Side-chain replacements in an antibody Fv against an HTH cro/C1-type domain

The target was an HTH cro/C1-type domain-containing protein from the Terrabacteria group.

Target sequence: MSKVYLKKLGKNIRNARINNGLSQEKLAELIGKTRNYVGMVERAELNVSVKSLFDFAKVLNVEPKEFFEF

Starting Fv, with heavy (HC) and light (LC) chains each numbered sequentially: VH: EVQLVESGGGLVQPGGSLRLSCAASGFKINFRGMHWVRQAPGKGLEWVASINPGFSLTYYADSVKGRFTISADTSKNTAYLQMNSLRAEDTAVYYCARIARGPKYPGAFLYWGQGTLVTVSS VL: DIQMTQSPSSLSASVGDRVTITCRASQSIVDFFAWYQQKPGKAPKLLIYSADKLESGVPSRFSGSRSGTDFTLTISSLQPEDFATYYCQQGDYNNGLIATFGQGTKVEIK

Folding the sequences together gives this model.
């Protein structure tokens, strides 16, 4: 159940990153993380924290709620 | 409401220059992908250039690379297309377009201006 | 570079006909695929995003589908207001600031 939503959340983060023209590496630099971390979040290979979601939203210029619009 | 209004089109001779403007309202362009898409008379759509002002990212179609420069003035909420060394094949209606906000519309142009005509003719 | 081959370049059909337009992409990039309708003298209008998702306000007779690198726009029962040119478009998966359009399909009603 939660894994399905985590996959949808990760896909929304990825799509927002791509819409901004950012590589995983560049997004990672902007939020103070590694490229592998960003990749794992996008692929739902880890449970992303709410703090990280706010950091993603700020950098990607989206409202945090948009990541949850499935 | 989101609006995009192009201006600056007109008649220019080959080798000349022209600057197009895209004034945006209803959103801030600071961290938005802003795009120019052109359509030659009776022809299809061709993507020309894109900018994300917040990350200082610019991209160009091969057909205009080296001749056109996309830029933005976030204080005026306006994107620009500086067109130099114009050729007859640059004759087109130039649309300003924006990728939709957020992840819902990945890579899709939800918002378009009405276009401005550029004619390159002797 | 993504290359798009859209077919047919034009077609004629009667009101009520089922119309199918196809785009073949050089790469299989599903989520960043869209269809647009353009009427003479107007800017393009988004119909379908993410290959198969219908934009708000677009009639349900329009649908999109994908099989591999082949993308299809279907109009289930053609109406007089559907007389227009249709374009497919794909964003680069690695850089959503880059886009490619198909050549267009002009739909004429007999």
């Amino acid at each position: 159940m939660s894994k399905v939503y985590l996959k949808k959340l990760g896909k929304n983060i990825r799509n927002a990153r791509i819409n901004n023209g950012l590589s995983q590496e560049k997004l990672a630099e902007l939020i103070g993380k590694t490229r592998n971390y960003v990749g794992m979040v996008e692929r739902a290979e880890l449970n992303v924290s709410v703090k990280s979601l706010f950091d993603f939203a700020k950098v990607l210029n989206v409202e945090p709620k948009e990541f949850f619009e499935f | 409401e989101v609006q995009l209004v192009e201006s600056g089109g007109g008649l220019v001779q080959p080798g000349g220059s022209l600057r197009l403007s895209c004034a945006a309202s209803g959103f801030k362009i600071n961290f938005r992908g802003m795009h120019w898409v052109r359509q030659a008379p009776g022809k299809g759509l061709e993507w020309v250039a894109s900018i994300n002002p917040g990350f200082s990212l610019t991209y160009y179609a091969d057909s205009v690379k080296g001749r056109f420069t996309i830029s933005a003035d976030t204080s005026k909420n306006t994107a620009y297309l500086q067109m130099n060394s114009l050729r007859a094949e640059d004759t087109a209606v130039y649309y300003c377009a924006r990728i939709a906000r957020g992840p819902k519309y990945p890579g899709a142009f939800l918002y378009w201006g009405q276009g401005t005509l550029v004619t390159v003719s002797s | 570079d993504i290359q798009m081959t859209q077919s047919p370049s034009s077609l004629s059909a009667s009101v009520g006909d089922r119309v199918t337009i196809t785009c073949r992409a050089s790469q299989s990039i599903v989520d960043f695929f869209a269809w647009y309708q353009q009427k003479p003298g107007k800017a393009p209008k988004l119909l379908i995003y993410s290959a198969d998702k219908l934009e708000s306000g677009v009639p349900s007779r329009f649908s999109g589908s994908r099989s591999g690198t082949d993308f299809t726009l279907t109009i289930s029962s053609l109406q007089p207001e559907d007389f227009a040119t249709y374009y497919c478009q794909q964003g680069d998966y690695n850089n959503g600031l880059i886009a490619t359009f198909g050549q267009g399909t002009k739909v004429e009603i007999k």

All structures and effects on binding below are computed estimates, untested by experiment.

1. LC G96->D, in CDR-L3, was predicted to weaken binding greatly. The glycine had made a backbone-to-backbone hydrogen bond with target I18, but the variant could not be placed reliably on the target. A charged side chain may be hard to accommodate where the backbones come so close. The starting design remained the current lead.

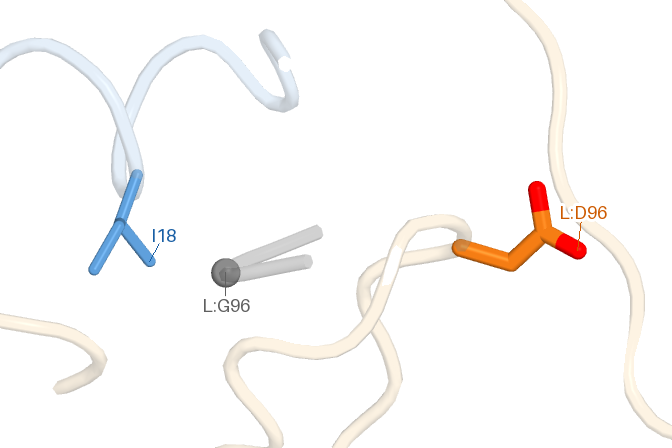
LC G96->D overlaid on the earlier pose near target I18, with the old side chain gray, the new one orange and target residues blue. Here and below, any dashes link polar atoms that lie close in one sampled model; some don't hold up in repeat predictions, and the text doesn't count them.

2. This round modeled HC N52->K, HC P103->L and LC F32->L, which together appeared to impair binding severely. HC N52 had hydrogen-bonded to target N20, HC P103 had rested against target N12 and E66, and LC F32 against target N15 and I18. With three loops changed and no dependable pose to inspect, no single replacement could be blamed. None was kept.

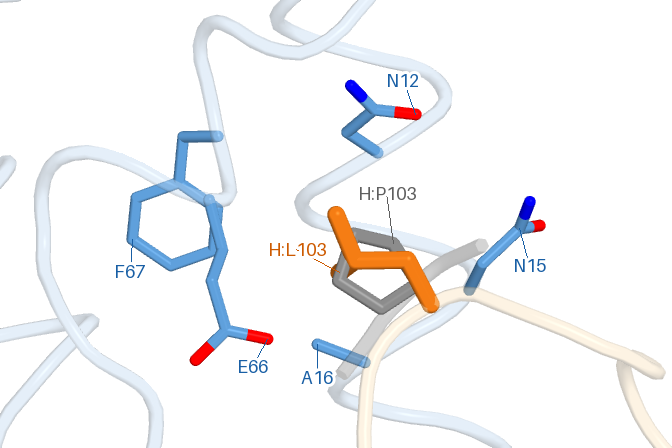
HC P103->L with target N12, N15, A16, E66 and F67.

3. Flag on HC F55->Q: a large predicted affinity loss. This CDR-H2 phenylalanine had covered target N20, L22, L30 and V59, a mostly hydrophobic patch. The glutamine variant gave no trustworthy pose, suggesting that a flexible polar amide could not stand in for the ring as an anchor. The phenylalanine stayed.

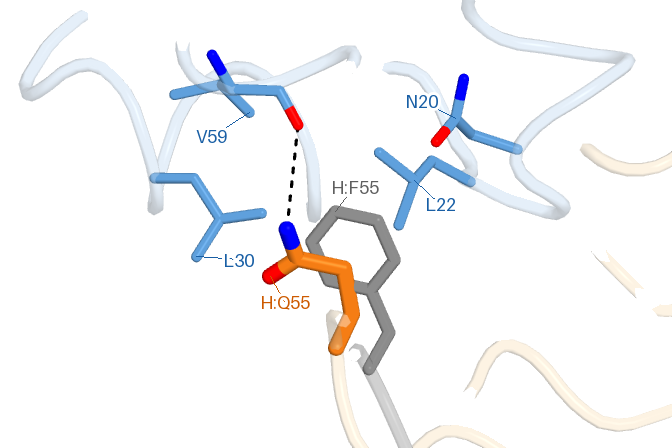
HC F55->Q with target N20, L22, L30 and V59.

4. HC F31->Y with LC L97->Y was predicted to weaken binding. HC Y31, in CDR-H1, leaned on target N61 as before. LC L97 had touched target N20 and G21, and the tyrosine extended this to N19 while hydrogen-bonding to the backbone there. However, the bonds from HC N52 to the target N20 side chain and from LC G96 to target I18 disappeared. The bulkier residue may have displaced its neighbors, and the pair was dropped.

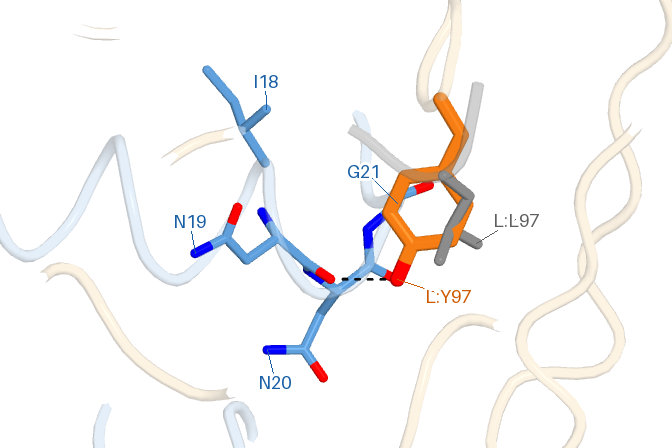
LC L97->Y with target I18, N19, N20 and G21.

5. The model for HC F55->V plus HC R101->K pointed to impaired binding. Valine reached only target L30, and the CDR-H3 lysine merely grazed target E66, where arginine had formed a salt bridge. The pose shifted: HC P103 gained a backbone hydrogen bond to target N15, but LC D31 lost its salt bridge to target K11, and HC L57 and LC F32 lost packing. Shortening both side chains plausibly loosened the fit. Neither was kept.

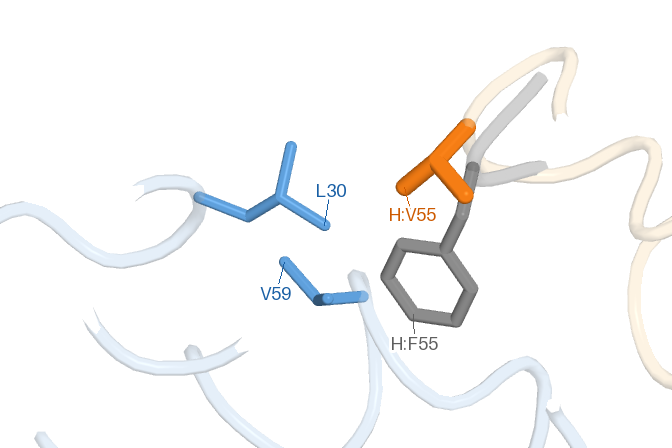
HC F55->V near target L30 and V59, with the old binder overlaid on the new pose.

6. Flag on HC F31->Y, HC F55->T and LC Y93->S: a predicted affinity loss. HC Y31 still met target N61, but the threonine made no lasting contact with the hydrophobic patch. LC Y93 had both packed against and hydrogen-bonded to target R14, whereas serine offered only a backbone bond. Given round 3, losing the HC F55 ring was a likely contributor. The current lead was unchanged.

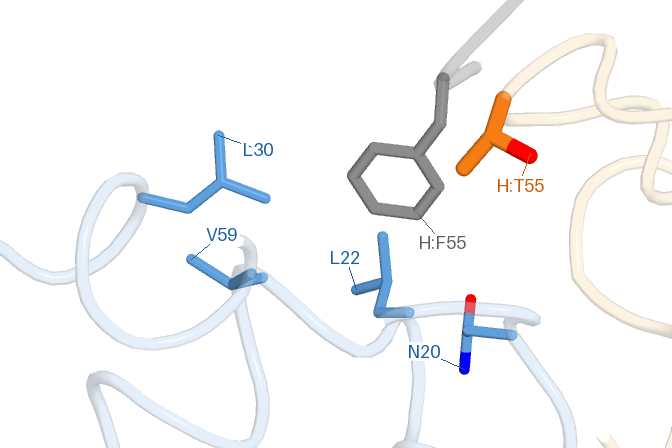
HC F55->T with target N20, L22, L30 and V59.

7. LC Y93->V was predicted to improve binding. The tyrosine's hydrogen bond and packing with target R14 gave way to a faint touch on target I18, so the contacts did not explain the gain. A compact side chain may simply have suited CDR-L3 better. This variant became the current lead.

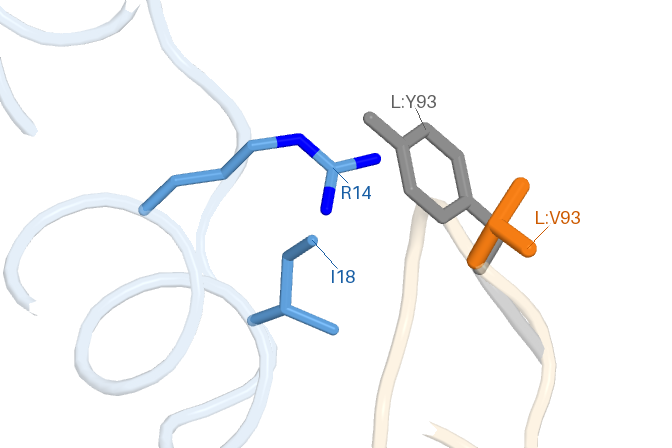
LC Y93->V with target R14 and I18.

8. Modeled next were HC F31->Y, HC F55->L and HC R101->G, which appeared to impair binding. The contact with target N61 survived. Leucine held on to target N20 and L22 but fell short of L30, glycine gave up the salt bridge to target E66, and HC L57 came off target G21. Hydrophobicity without the ring's reach may have been insufficient at HC 55, though the other replacements confounded this. All were discarded.

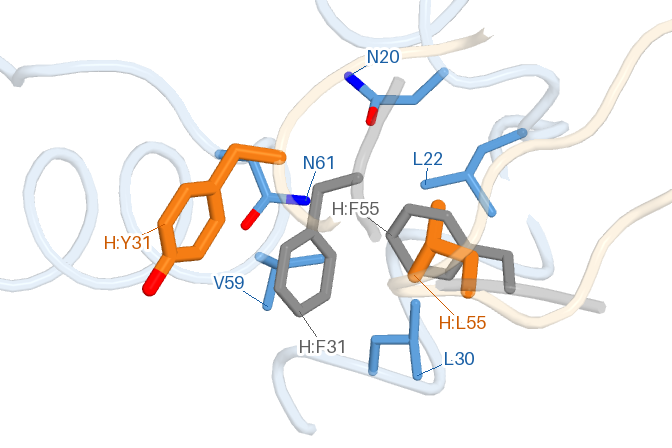
HC F55->L and HC F31->Y with target N20, L22, L30, V59 and N61.

9. Flag on LC F32->Y with LC G91->M: a modeled drop in affinity. The CDR-L1 tyrosine kept the packing on target I18, leaned on R14 and hydrogen-bonded to R14 and N15. LC 91 had no stable target contact before or after. HC Y59 and HC A100 gained hydrogen bonds, while HC N52 and LC G96 lost bonds to target N20 and I18. Methionine might have disturbed CDR-L3, but its effect was not isolated. Neither replacement was carried forward.

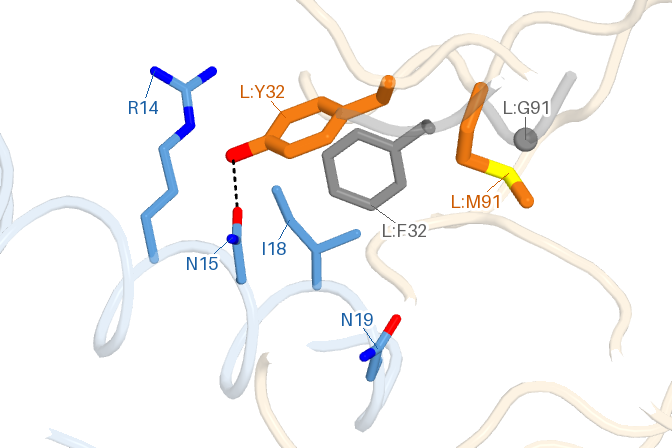
LC F32->Y and LC G91->M with target R14, N15, I18 and N19.

10. HC A100->Q, HC R101->S and LC G96->M were together predicted to weaken binding. Glutamine only brushed target N19, as alanine had. HC 101 traded its salt bridge with target E66 for a backbone hydrogen bond to target N20, whose side chain lost its bond to HC N52. LC M96 preserved the backbone bond to target I18 and added packing on I18 and N19, so that position could physically hold a side chain. The added packing apparently did not offset the losses, and the set was dropped.

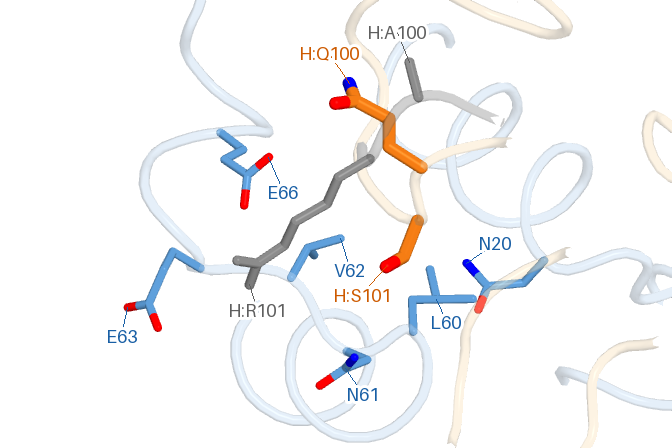
HC R101->S and HC A100->Q with target N20, N61, V62 and E66.

11. In this case the model carried HC L57->V, LC N95->I and LC G96->L, and binding appeared to suffer. HC L57 had sat against target G21, whereas valine only skimmed that area. Neither new CDR-L3 residue engaged the target steadily, which cost the LC 96 backbone bond to target I18. LC V93 settled against I18, but LC D31 lost its salt bridge to target K11 and LC F32 its packing on target N15. The light chain seemed less well seated, and the current lead stood.

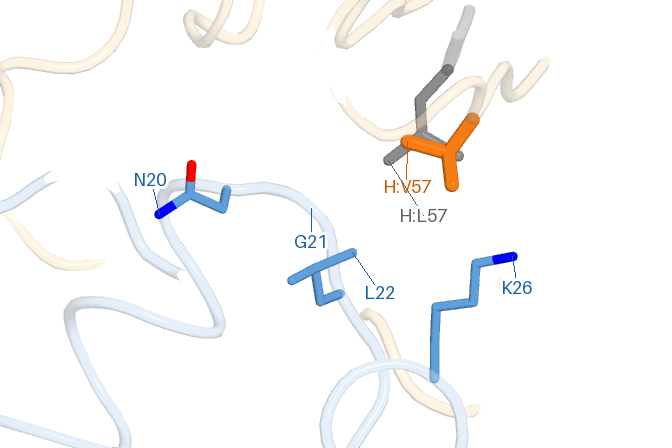
HC L57->V with target N20, G21, L22 and K26.

12. Flag on HC L57->Q: a predicted affinity loss. Packing against target G21 became a hydrogen bond to its backbone, while HC N52 lost its bond to the target N20 side chain and LC L97 lost its packing there. An exposed hydrogen bond competes with water and may have been a poor exchange for leucine's nonpolar surface. The leucine was retained.

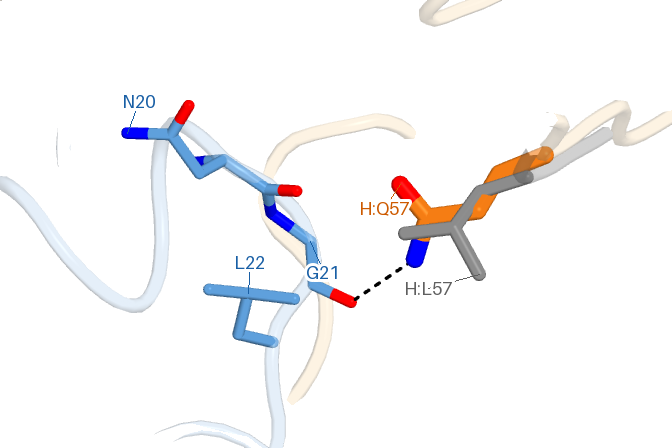
HC L57->Q with target N20, G21 and L22.

13. HC I99->T was predicted to have essentially no effect on binding. In the current lead this CDR-H3 isoleucine was only lightly in contact with target N19, and threonine had no persistent contact. HC R101 picked up a backbone hydrogen bond to target N20 and packing on target V62. There was probably little to lose at HC 99, but with no clear gain the isoleucine stayed.

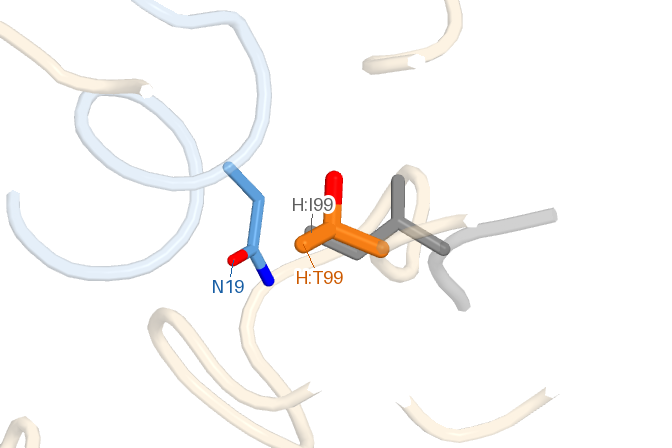
HC I99->T with target N19.

14. This round modeled HC F31->H with LC F32->E, and the pair appeared to enhance binding. Histidine kept the packing on target N61. Glutamate gave up the ring's contact with target N15, stayed against I18 and formed a salt bridge with R14. LC V30 gained packing on target K11 and R14, and HC Y59 bonded to the target G21 backbone. The gain came despite losing the HC R101 salt bridge to target E66 and the HC N52 bond to the target N20 side chain. Charge pairing was a plausible reason, though neither replacement was tested alone. Both entered the current lead.

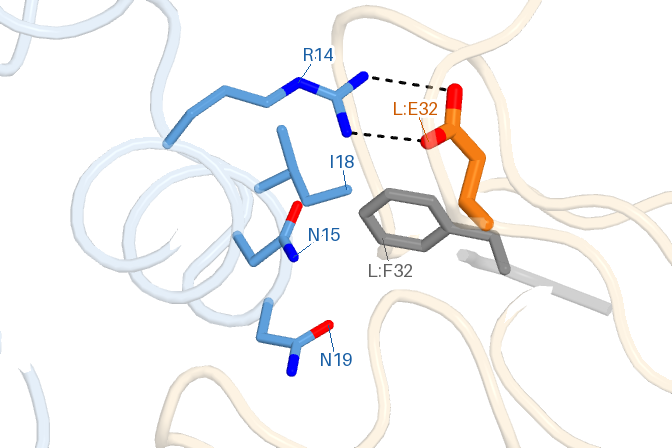
LC F32->E with target R14, N15, I18 and N19.

15. Flag on HC H31->Y, HC I99->L and LC E32->Y: a large computed affinity loss. The heavy-chain replacements kept their packing on target N61 and N19, respectively. LC Y32 exchanged the salt bridge to target R14 for packing there and hydrogen bonds to R14 and N15. HC R101 regained target E66, but LC V30 left target K11 and R14, and HC L57 left target G21. Removing negative charge near R14 may have hurt, though the contacts hardly accounted for so large a drop. Nothing was kept.

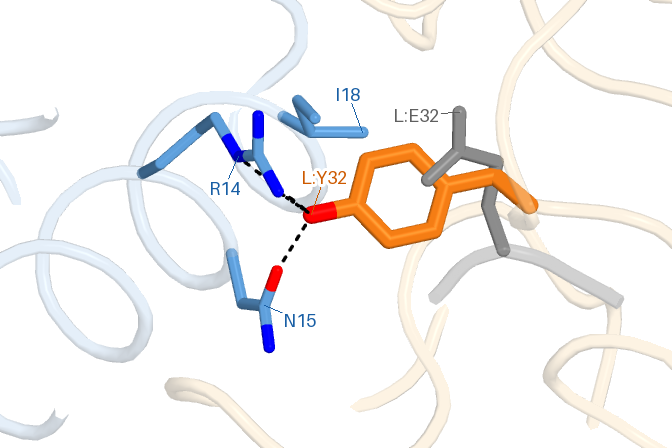
LC E32->Y with target R14, N15 and I18.

16. LC V30->D, LC E32->Y and LC N94->D were together predicted to improve binding. LC D30 turned packing on target K11 and R14 into salt bridges. LC D94 paired with target R14 and R17, where asparagine had made only a backbone bond to R17. LC Y32 gave up its salt bridge but hydrogen-bonded to target K11, R14 and N15 and lay against R14 and I18. HC R101 recovered target E66 and HC F55 reached target V59, while HC L57 and LC D31 shed some contacts. Since LC Y32 also featured in rounds 9 and 15, the likeliest reading was that it worked here because the new aspartates supplied the charge. This became the current lead.

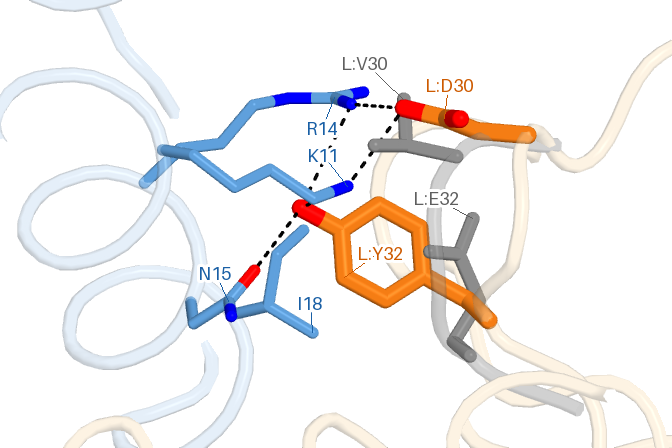
LC E32->Y and LC V30->D with target K11, R14, N15 and I18.

17. Modeling HC R101->Y, HC P106->Y and LC V93->L suggested severely impaired binding. HC Y101 lost both the salt bridge to target E66 and a hydrogen bond to the target N61 backbone. HC 106 moved from target N15 to I18, and LC 93 swapped packing on I18 for a backbone bond to target R14. HC A100 and HC K104 also lost their backbone bonds to target N19, suggesting that bulky rings and the loss of a proline had reshaped CDR-H3. The set was discarded.

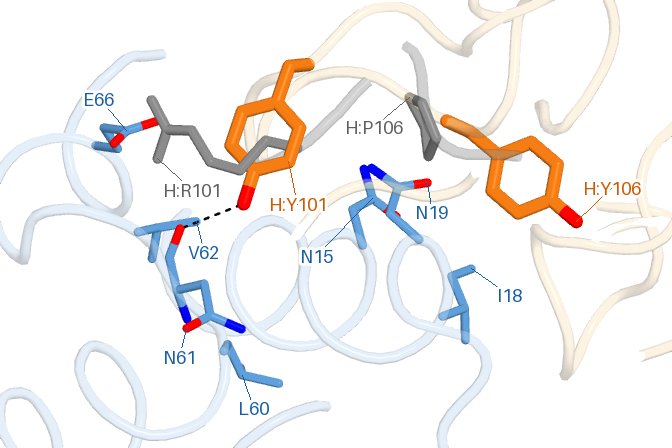
HC R101->Y and HC P106->Y with target N15, I18, N19, N61 and E66.

The best design overall came from round 16 and carried HC F31->H, LC V30->D, LC F32->Y, LC Y93->V and LC N94->D. It was predicted to bind far better than the starting Fv, with a confidently modeled interface.

Final sequence: VH: EVQLVESGGGLVQPGGSLRLSCAASGFKINHRGMHWVRQAPGKGLEWVASINPGFSLTYYADSVKGRFTISADTSKNTAYLQMNSLRAEDTAVYYCARIARGPKYPGAFLYWGQGTLVTVSS VL: DIQMTQSPSSLSASVGDRVTITCRASQSIDDYFAWYQQKPGKAPKLLIYSADKLESGVPSRFSGSRSGTDFTLTISSLQPEDFATYYCQQGDVDNGLIATFGQGTKVEIK

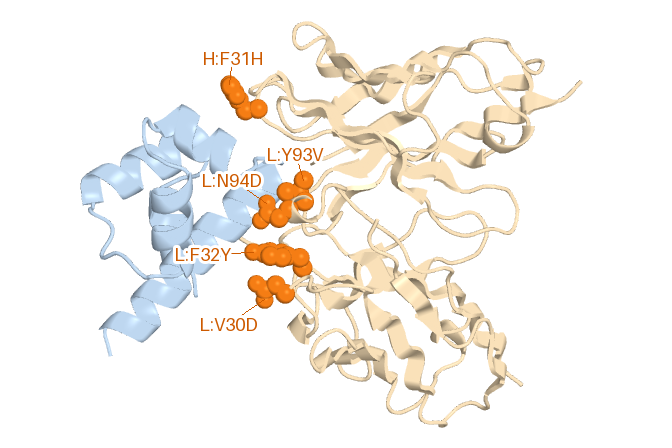
The final complex, with the target pale blue, the binder pale orange and side chains that differ from the start as orange spheres.

The predictions favored acidic side chains facing target K11, R14 and R17, supplied by aspartates at LC 30, 31, 92 and 94. Tyrosine at LC 32 was favored only in that more acidic setting, and a compact valine suited LC 93 beside target I18. On the heavy chain, they favored phenylalanine at HC 55 over target L22, L30 and V59, with leucine at HC 57 next to it. They also favored preserving CDR-H3, whose backbone hydrogen-bonded to target N19, along with its prolines and the HC R101 that paired with target E66, although round 14 improved without that salt bridge.

The changes to avoid, by the same predictions, were smaller or polar residues at HC 55, glutamine at HC 57 and aspartate at LC 96. Larger residues at LC 96, tyrosine at HC 31 and replacements of HC R101 appeared only in disfavored combinations, so the evidence against them was less direct. Extra hydrogen bonds alone did not reliably signal better predicted binding.